The binder covers a largely hydrophobic surface of Glutaredoxin-C6-like, from malvids, where one face of a helix lies beside several strands and their adjoining loops. It is a nanobody (VHH), with three binding loops, CDR1 to CDR3, on a supporting framework.

Target sequence: MALSKAKQIVSSAPVVVFSKSYCGFCNRVKQLFTQLGAAYKAIELDEERDGYEIQSALAEWTGRRTVPNVFISSKHIGGSDS

Starting nanobody: QVQLVESGGGLVQAGGSLRLSCAASGSVDGFWIMGWYRQAPGKQRDFLAVIADNGAAAYADSVKGRFTISRDNAKNTAYLQMNSLKVEDTAVYYCAAIGSGPDLGLYWGQGTQVTVSS

In silico complex, binder last:
């Protein structure tokens, strides 16, 4: 359930950012995509009912549990620190 | 300081092709994400394509199948191959990039004019 939801989300926009609303680095990354005007979607895992399950599925799927966790065209690119 | 410089724009007939280049000048460790945008007179700036340092690329629906973004990481350069050009593709084309460092610097180019004639 959570993995299939994560995959639906990553396919829903050219750029997808899994984020937490209180994360400073996440906010910087979102600000950059906003300034770029790229069509991106941000999912605030701390505000989603199943956010913990989604984050766990992302960790198993991609190897990355931390945020921000970025996908472009459904391909995992991680954060800028990889 | 780092500057992005676009080149390759010009006048082309509808149905034709152009290849844009965007090169970094100055000292830079690399770019996490590079992208192409355009702005026609009286319109908002439109997203066209982005490409990550691992080669993952995404496109606006309006240019899928006609435009291809690519990059050369060793040269800190991005390219936009534009095929099957239409009059509505006429615009100033801009390159943008996000630096790889922890500051995540945002850079924009000055733009290059592309004019497609019927």
């Amino acid at each position: 359930m959570a993995l299939s939801k994560a995959k639906q989300i990553v396919s829903s926009a050219p750029v997808v950012v899994f984020s937490k609303s209180y994360c400073g680095f996440c906010n910087r990354v979102k600000q950059l995509f906003t300034q770029l005007g790229a069509a991106y979607k941000a999912i605030e895992l701390d505000e989603e009912r199943d956010g913990y399950e989604i984050q766990s599925a992302l960790a198993e799927w991609t190897g990355r549990r931390t945020v921000p966790n970025v996908f472009i065209s459904s391909k995992h690119i991680g954060g800028s620190d990889s | 300081q780092v500057q992005l410089v676009e080149s390759g724009g010009g006048l082309v007939q509808a149905g034709g092709s152009l290849r844009l280049s965007c090169a970094a000048s100055g000292s830079v460790d690399g770019f996490w994400i590079m992208g192409w945008y355009r702005q026609a007179p009286g319109k908002q700036r439109d997203f066209l394509a982005v490409i990550a340092d691992n080669g993952a690329a995404a496109y606006a629906d309006s240019v899928k199948g006609r435009f291809t973004i690519s990059r050369d990481n060793a040269k800190n350069t991005a390219y936009l191959q534009m095929n099957s050009l239409k009059v509505e593709d006429t615009a100033v084309y801009y390159c943008a990039a996000i630096g790889s460092g922890p500051d995540l610097g945002l850079y924009w180019g000055q733009g290059t004019q592309v004019t497609v004639s019927s």

Residues are numbered sequentially along each chain, not by an antibody scheme. All structures and binding changes here come from a computational model's assessment of predicted interfaces, not from measurement. Each mutant is made from, and compared with, the current lead, which is the best nanobody so far.

## Mutant 1: G105E

What happens when G105E puts an acidic side chain in CDR3?

Prediction: The ranking is essentially unchanged, and the starting design remains the current lead. Gly105 has no stable target contact, and Glu105 only grazes the target's Arg28. Opposite charges can attract, but no salt bridge appears.

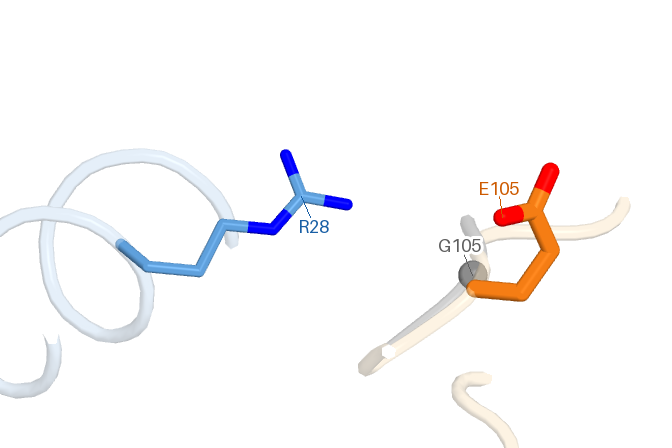
G105E beside target Arg28, with the old side chain in gray, the new in orange and target residues in blue. Throughout, dashed lines are the polar contacts of just the one model drawn; only those that persist from model to model count as bonds in the text.

## Mutant 2: S100R and L106Y

How does CDR3 respond to the larger side chains of S100R and L106Y?

Prediction: The pair is predicted to improve binding, and both edits are kept. Arg100, like serine, only brushes the target's Ser80. Tyr106 still lies against Leu32 and Gln35 of the target helix, trading Leu36 for Gln31, while the binder's Tyr37 gains a hydrogen bond to Gln35. Tyrosine may suit this partly polar stretch, though neither edit is tested alone.

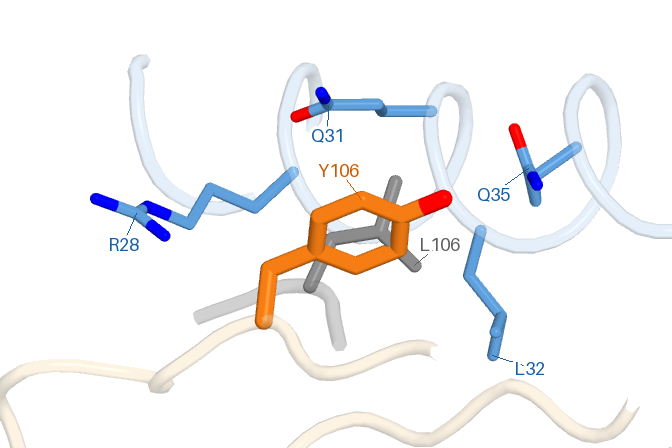
L106Y near target Gln31, Leu32 and Gln35, with the old binder laid onto the new pose.

## Mutant 3: V50Y and A58W

What follows when V50Y and A58W bring two aromatic side chains into CDR2?

Prediction: This mutant ranks far worse and is dropped. In the current lead, Val50 nestles against the target's Phe33, Leu36 and Ile72, and Ala58 against its Pro14. The mutant cannot be placed reliably on the target, so crowding is only a possible explanation.

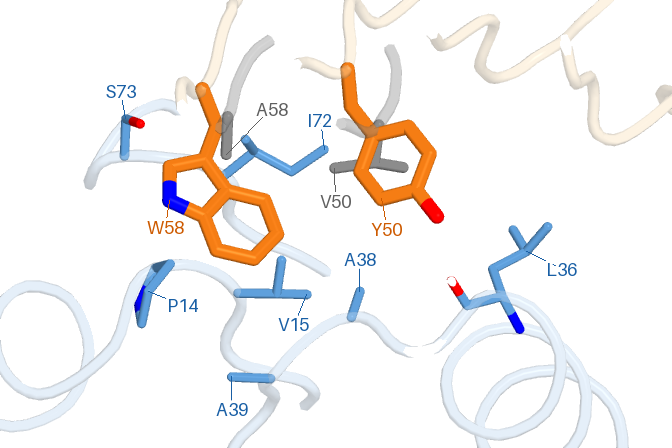
V50Y and A58W with target Pro14, Leu36 and Ile72.

## Mutant 4: D103Y and L104Y

How do adjacent CDR3 tyrosines, D103Y and L104Y, fare?

Prediction: They are predicted to impair binding greatly, and neither is kept. Position 103 loses its faint contact with the target's Arg28. Tyr104 rests on that arginine but lacks leucine's backbone hydrogen bond to it, as well as the contact with target Phe25. A looser hold on the helix may be responsible.

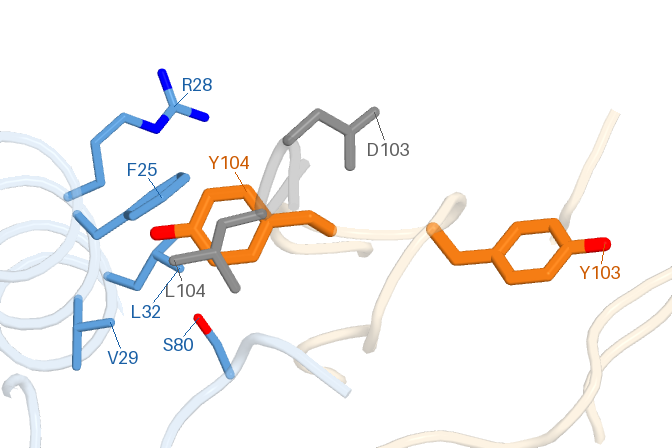
D103Y and L104Y with target Phe25, Arg28 and Ser80.

## Mutant 5: A58D and L104M

What is the effect of A58D in CDR2 together with L104M in CDR3?

Prediction: The pair ranks far worse, so the current lead stays. Met104 touches more of the helix than leucine does, yet loses the backbone hydrogen bond to target Arg28. Asp58 sets a charge against the target's nonpolar Pro14. Either could account for the drop.

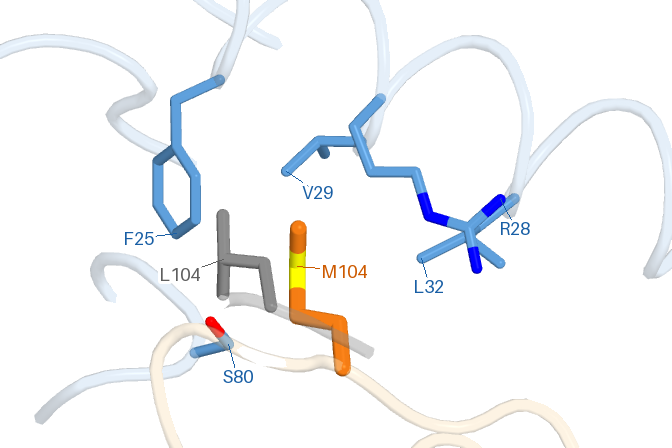
L104M among target Phe25, Arg28, Val29 and Leu32.

## Mutant 6: A56Y

Where does A56Y, a single edit in CDR2, rank?

Prediction: It ranks worse and is set aside. Tyr56 keeps alanine's contact with the target's Lys75 and also reaches its Ile77, while the binder's Arg45 loses a hydrogen bond to target Gln35. The ring may shift how the nanobody sits.

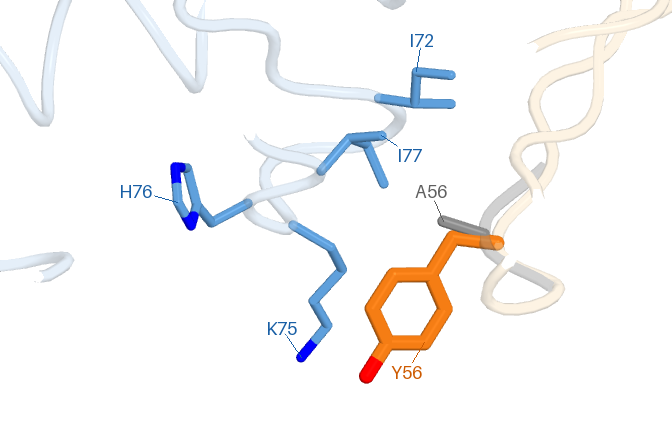
A56Y beside target Lys75 and Ile77.

## Mutant 7: W32T and G99S

What do two small polar residues, W32T in CDR1 and G99S in CDR3, do?

Prediction: They are predicted to impair binding severely and are discarded. The binder's Trp32 spans the target's Val29, Val70 and Ile77 through Ser80, whereas Gly99 hardly reaches Ser80. No dependable pose emerges for the mutant. Threonine cannot cover as much surface as tryptophan, the likelier cause, although G99S may contribute.

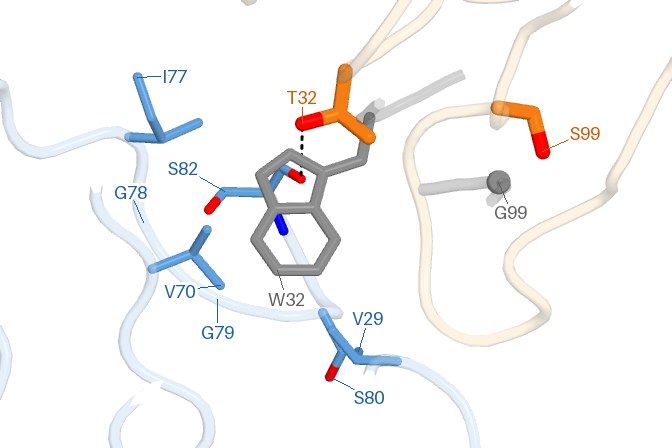
W32T and G99S with target Val29, Val70, Ile77 and Ser80.

## Mutant 8: R100S and G101L

What if R100S restores a CDR3 serine while G101L adds a leucine next door?

Prediction: The result ranks far worse, leaving the current lead in place. Leu101 gains contacts with the target's Ser80 and Asp81, including a hydrogen bond between backbones, and position 100 stays marginal. Elsewhere, the binder's Arg45 loses its hydrogen bond to target Gln35, and its Tyr106 leaves target Gln31. These mixed changes do not clearly explain so large a drop.

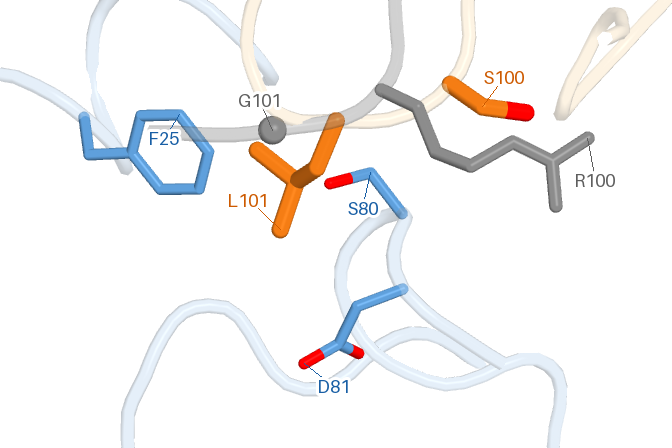
G101L and R100S with target Phe25, Ser80 and Asp81.

## Mutant 9: R100K

How does R100K, exchanging one positive CDR3 residue for another, compare?

Prediction: It ranks about level, so Arg100 stays. Both side chains merely skim the target's Ser80, which suggests that their exact shape matters little. New contacts elsewhere bring no clear benefit.

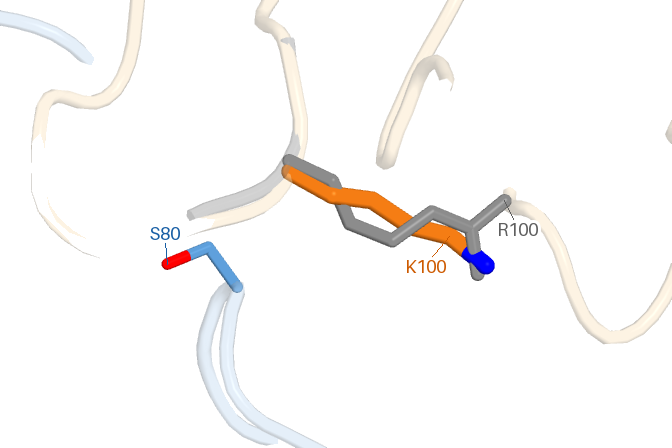
R100K near target Ser80.

## Mutant 10: A58Y and P102L

What comes of pairing A58Y in CDR2 with P102L in CDR3?

Prediction: This mutant ranks better and becomes the current lead. Tyr58 extends alanine's contact with target Pro14 to the adjacent Val15, while Leu102 lacks even proline's slight touch on target Phe25. Hydrogen bonds appear from the binder's Trp32 to the target's Ile77 backbone, and from the binder's Ala57 backbone to target Ser73. An aromatic ring plausibly suits the nonpolar patch, but the two edits cannot be separated.

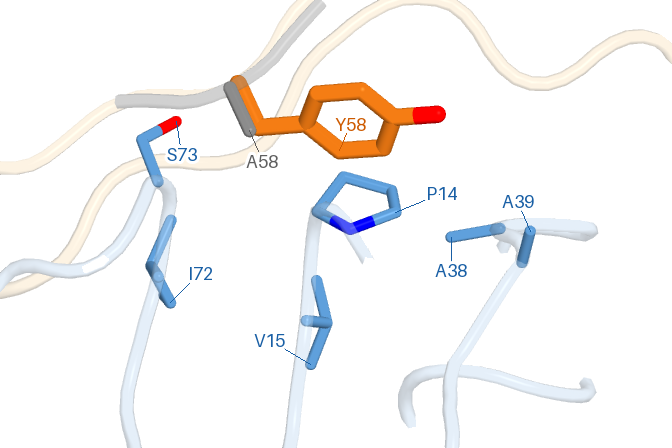
A58Y with target Pro14, Val15 and Ser73.

## Mutant 11: V50S and A52D

How does a more polar CDR2, made by V50S and A52D, perform?

Prediction: It ranks far worse and is not kept. Val50 normally meets the target's Phe33 and Leu36, and Ala52 its Ile77. The mutant's placement is too uncertain to interpret, but a hydroxyl and a charge would probably give up water for little return against these hydrophobic residues.

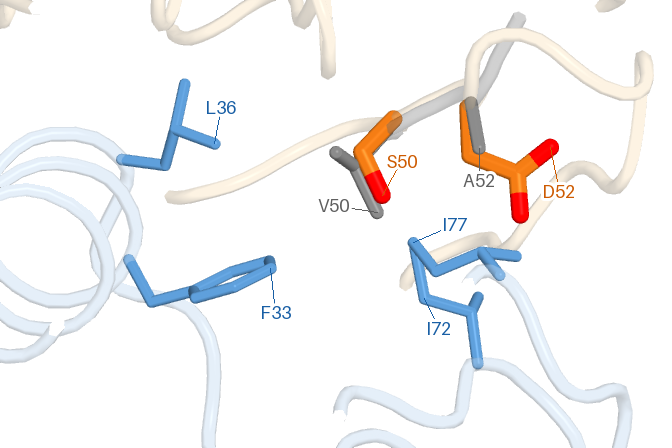
V50S and A52D laid onto the earlier design's pose, with target Phe33, Leu36 and Ile77.

## Mutant 12: A52S

What does A52S, which adds just a hydroxyl to CDR2, change?

Prediction: The edit is predicted to impair binding, so alanine stays. Ser52 still lies on the target's Ile77, and contacts elsewhere are both gained and lost. The isoleucine seems to prefer a nonpolar partner, consistent with the mutant carrying Asp52.

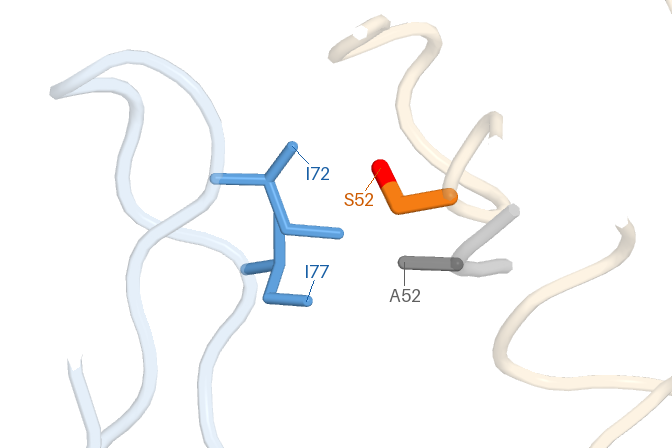
A52S beside target Ile72 and Ile77.

## Mutant 13: L104S

What happens when L104S shortens a CDR3 side chain and makes it polar?

Prediction: Predicted binding hardly changes, and the current lead stands. Ser104 gives up contact with the target's Phe25 but retains the backbone hydrogen bond to its Arg28. That bond may matter more than leucine's bulk.

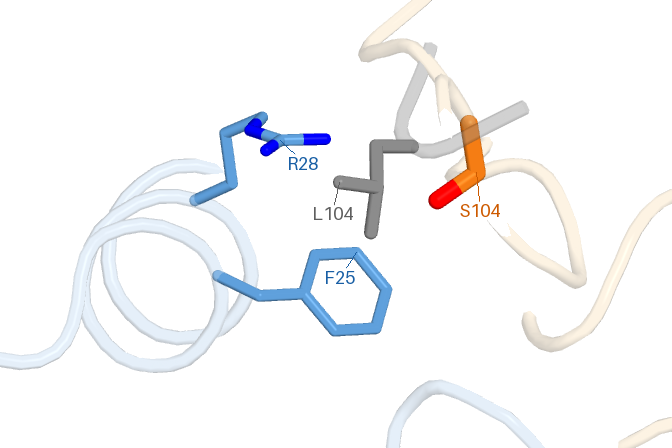
L104S with target Phe25 and Arg28.

## Mutant 14: A56L and L104V

How do two nonpolar swaps, A56L in CDR2 and L104V in CDR3, rank?

Prediction: Together they rank far worse and are dropped. Val104 keeps touching target Phe25 but loses the bond to Arg28, the reverse of serine. Leu56 meets the same target residues as alanine, Ile72 and Lys75, yet its CDR2 neighbours Asn54 and Ala57 lose their hydrogen bonds to the target. Disturbance of either loop could be the cause.

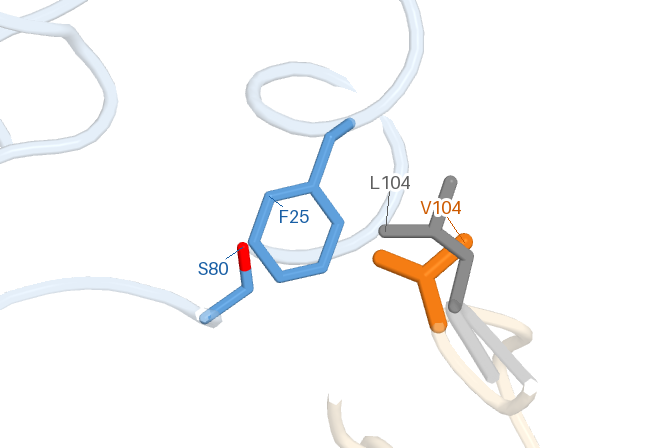
L104V with target Phe25 and Ser80.

## Mutant 15: L104P

What results when L104P constrains the CDR3 backbone?

Prediction: Proline is predicted to improve binding, and this mutant becomes the current lead. Pro104 preserves the backbone hydrogen bond to the target's Arg28 and the contact with its Phe25, adding its Leu32 and Ser80. The binder's Leu102 now settles against target Phe25 and Asp81. The compact ring may hold the loop in a shape that allows both the bond and close packing.

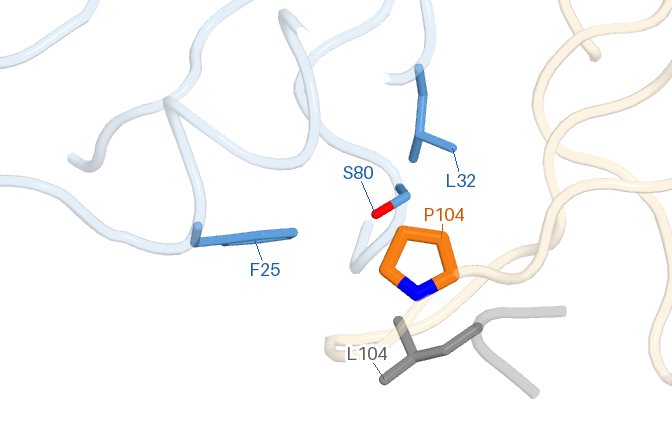
L104P with target Phe25, Leu32 and Ser80, the old binder laid onto the new pose.

## Mutant 16: V50F

How does V50F, a larger hydrophobic residue in CDR2, fare?

Prediction: It ranks far worse, and valine is retained. Val50 now only brushes the target's Leu36 and Ala38, whereas Phe50 presses on both and on its Val15 and Ile72. Meanwhile, the binder's Phe47 leaves target Ala38 and its Pro104 leaves target Phe25. The ring may make room for itself at the expense of the wider fit.

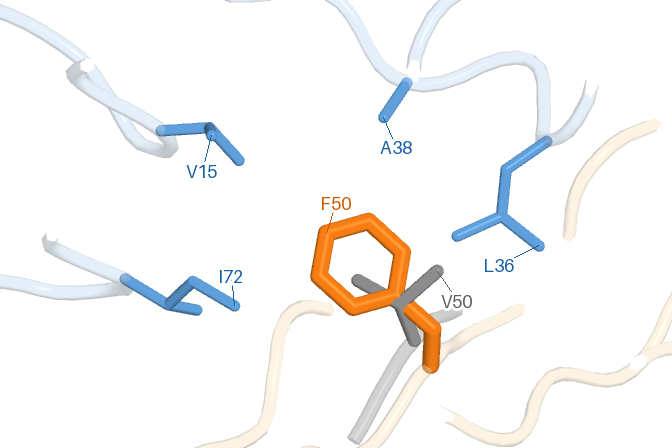
V50F among target Val15, Leu36, Ala38 and Ile72.

## Mutant 17: A56P and G101R

What do A56P in CDR2 and G101R in CDR3 do together?

Prediction: They are predicted to impair binding and are not adopted. Arg101 forms a salt bridge with target Asp81 and a hydrogen bond to the target's Val67 backbone, but glycine's backbone bonds to target Ser80 vanish, as does the packing of the binder's Leu102. Pro56 trades target Ile72 for Ile77. The new polar contacts apparently fail to offset the losses.

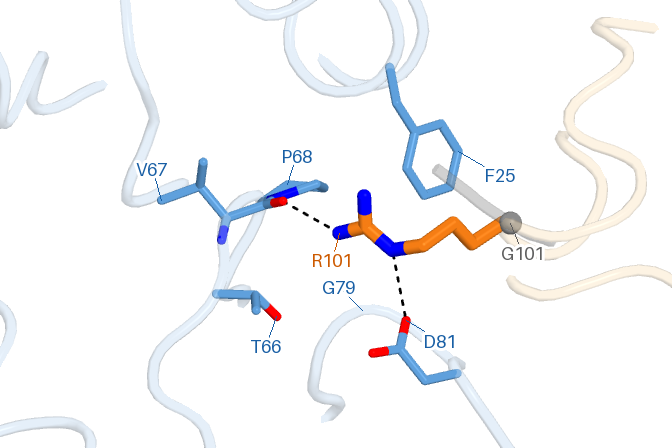
G101R with target Phe25, Val67 and Asp81, the old binder laid onto the new pose.

## Mutant 18: A52S and P104S

Where do two serines, A52S in CDR2 and P104S in CDR3, leave the design?

Prediction: It ranks worse, and the current lead holds. Ser52 still touches target Ile77. Ser104 keeps the bond to the target's Arg28 but loses proline's contacts with its Leu32 and Ser80. Since A52S alone also ranks worse, the share due to P104S is uncertain.

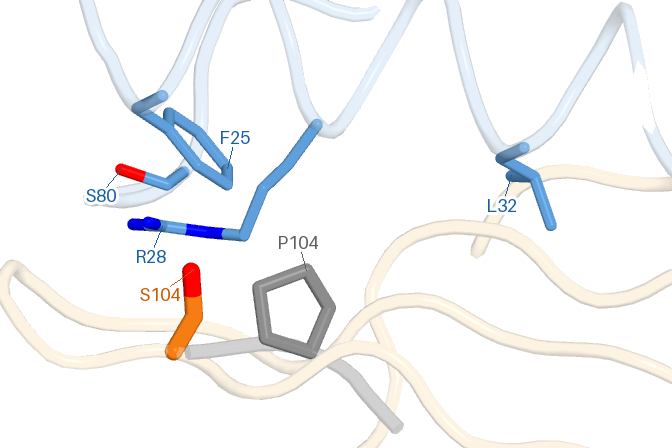
P104S with target Phe25, Arg28, Leu32 and Ser80.

## Mutant 19: N54S and I98F

What is the outcome of N54S in CDR2 combined with I98F in CDR3?

Prediction: The combination is predicted to impair binding, and neither edit is kept. Ser54 lacks asparagine's hydrogen bond to the target's His76 backbone. Phe98 stays on the target's Leu32 and exchanges its Leu36 for Arg28, Val29 and Ser80, while the binder's Gly101 loses its bond to the Ser80 backbone. The lost hydrogen bonds may outweigh the broader packing.

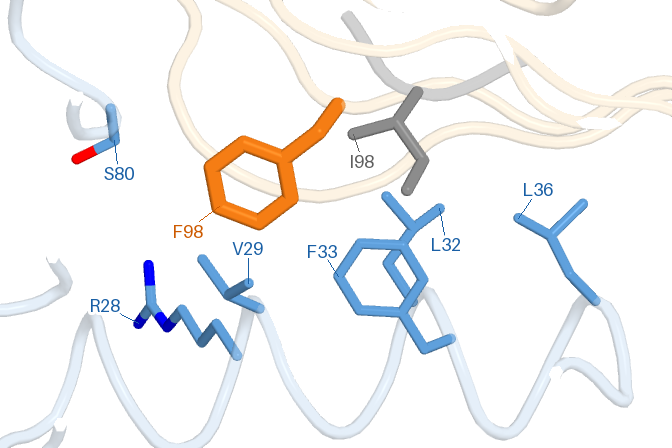
I98F among target Arg28, Val29, Leu32, Leu36 and Ser80.

## The best design and what the target wants

Mutant 15 is the best overall. It carries A58Y, S100R, P102L, L104P and L106Y, ranks far better than the starting nanobody, and has a confidently predicted interface.

Final nanobody: QVQLVESGGGLVQAGGSLRLSCAASGSVDGFWIMGWYRQAPGKQRDFLAVIADNGAAYYADSVKGRFTISRDNAKNTAYLQMNSLKVEDTAVYYCAAIGRGLDPGYYWGQGTQVTVSS

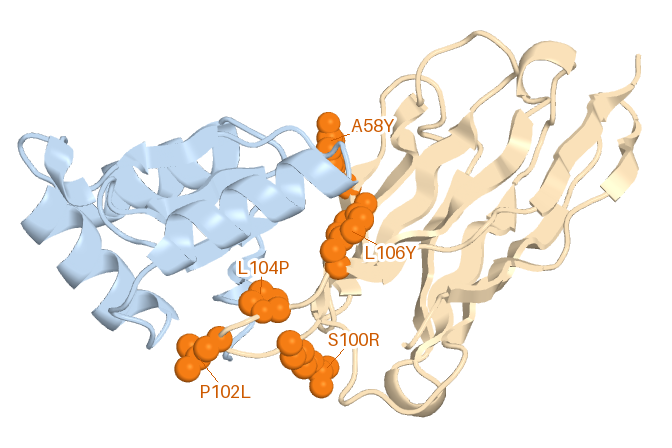
The whole final complex, with the target in pale blue, the binder in pale orange and side chains that differ from the start as orange spheres.

The predictions favor a hydrophobic centre built around a large aromatic residue, the binder's Trp32, which covers the target's Val29, Phe33, Val70 and Ile77. The binder's Ile98 and Tyr106 lie along the helix at target Leu32 and Leu36, and its Tyr58 covers target Pro14. Both tyrosines arrive with partner edits, so their individual value is unproven.

In CDR2, the preference is for small nonpolar side chains at Val50, Ala52 and Ala56, with Asn54 bonding to the target's His76 backbone. In CDR3, it is for Gly101 bonding through its backbone to target Ser80, and for proline at 104, combining packing with a backbone bond to target Arg28. Binder position 100 accepts arginine or lysine, and 105 glycine or glutamate.

The predictions argue against extra bulk at binder positions 50 and 56 and polarity at 52. On the evidence of paired edits, they also disfavor shrinking Trp32, replacing Gly101 or losing the bond to target Arg28. Added contacts alone are a poor guide on this surface, where the favored designs fit closely while keeping their backbone hydrogen bonds.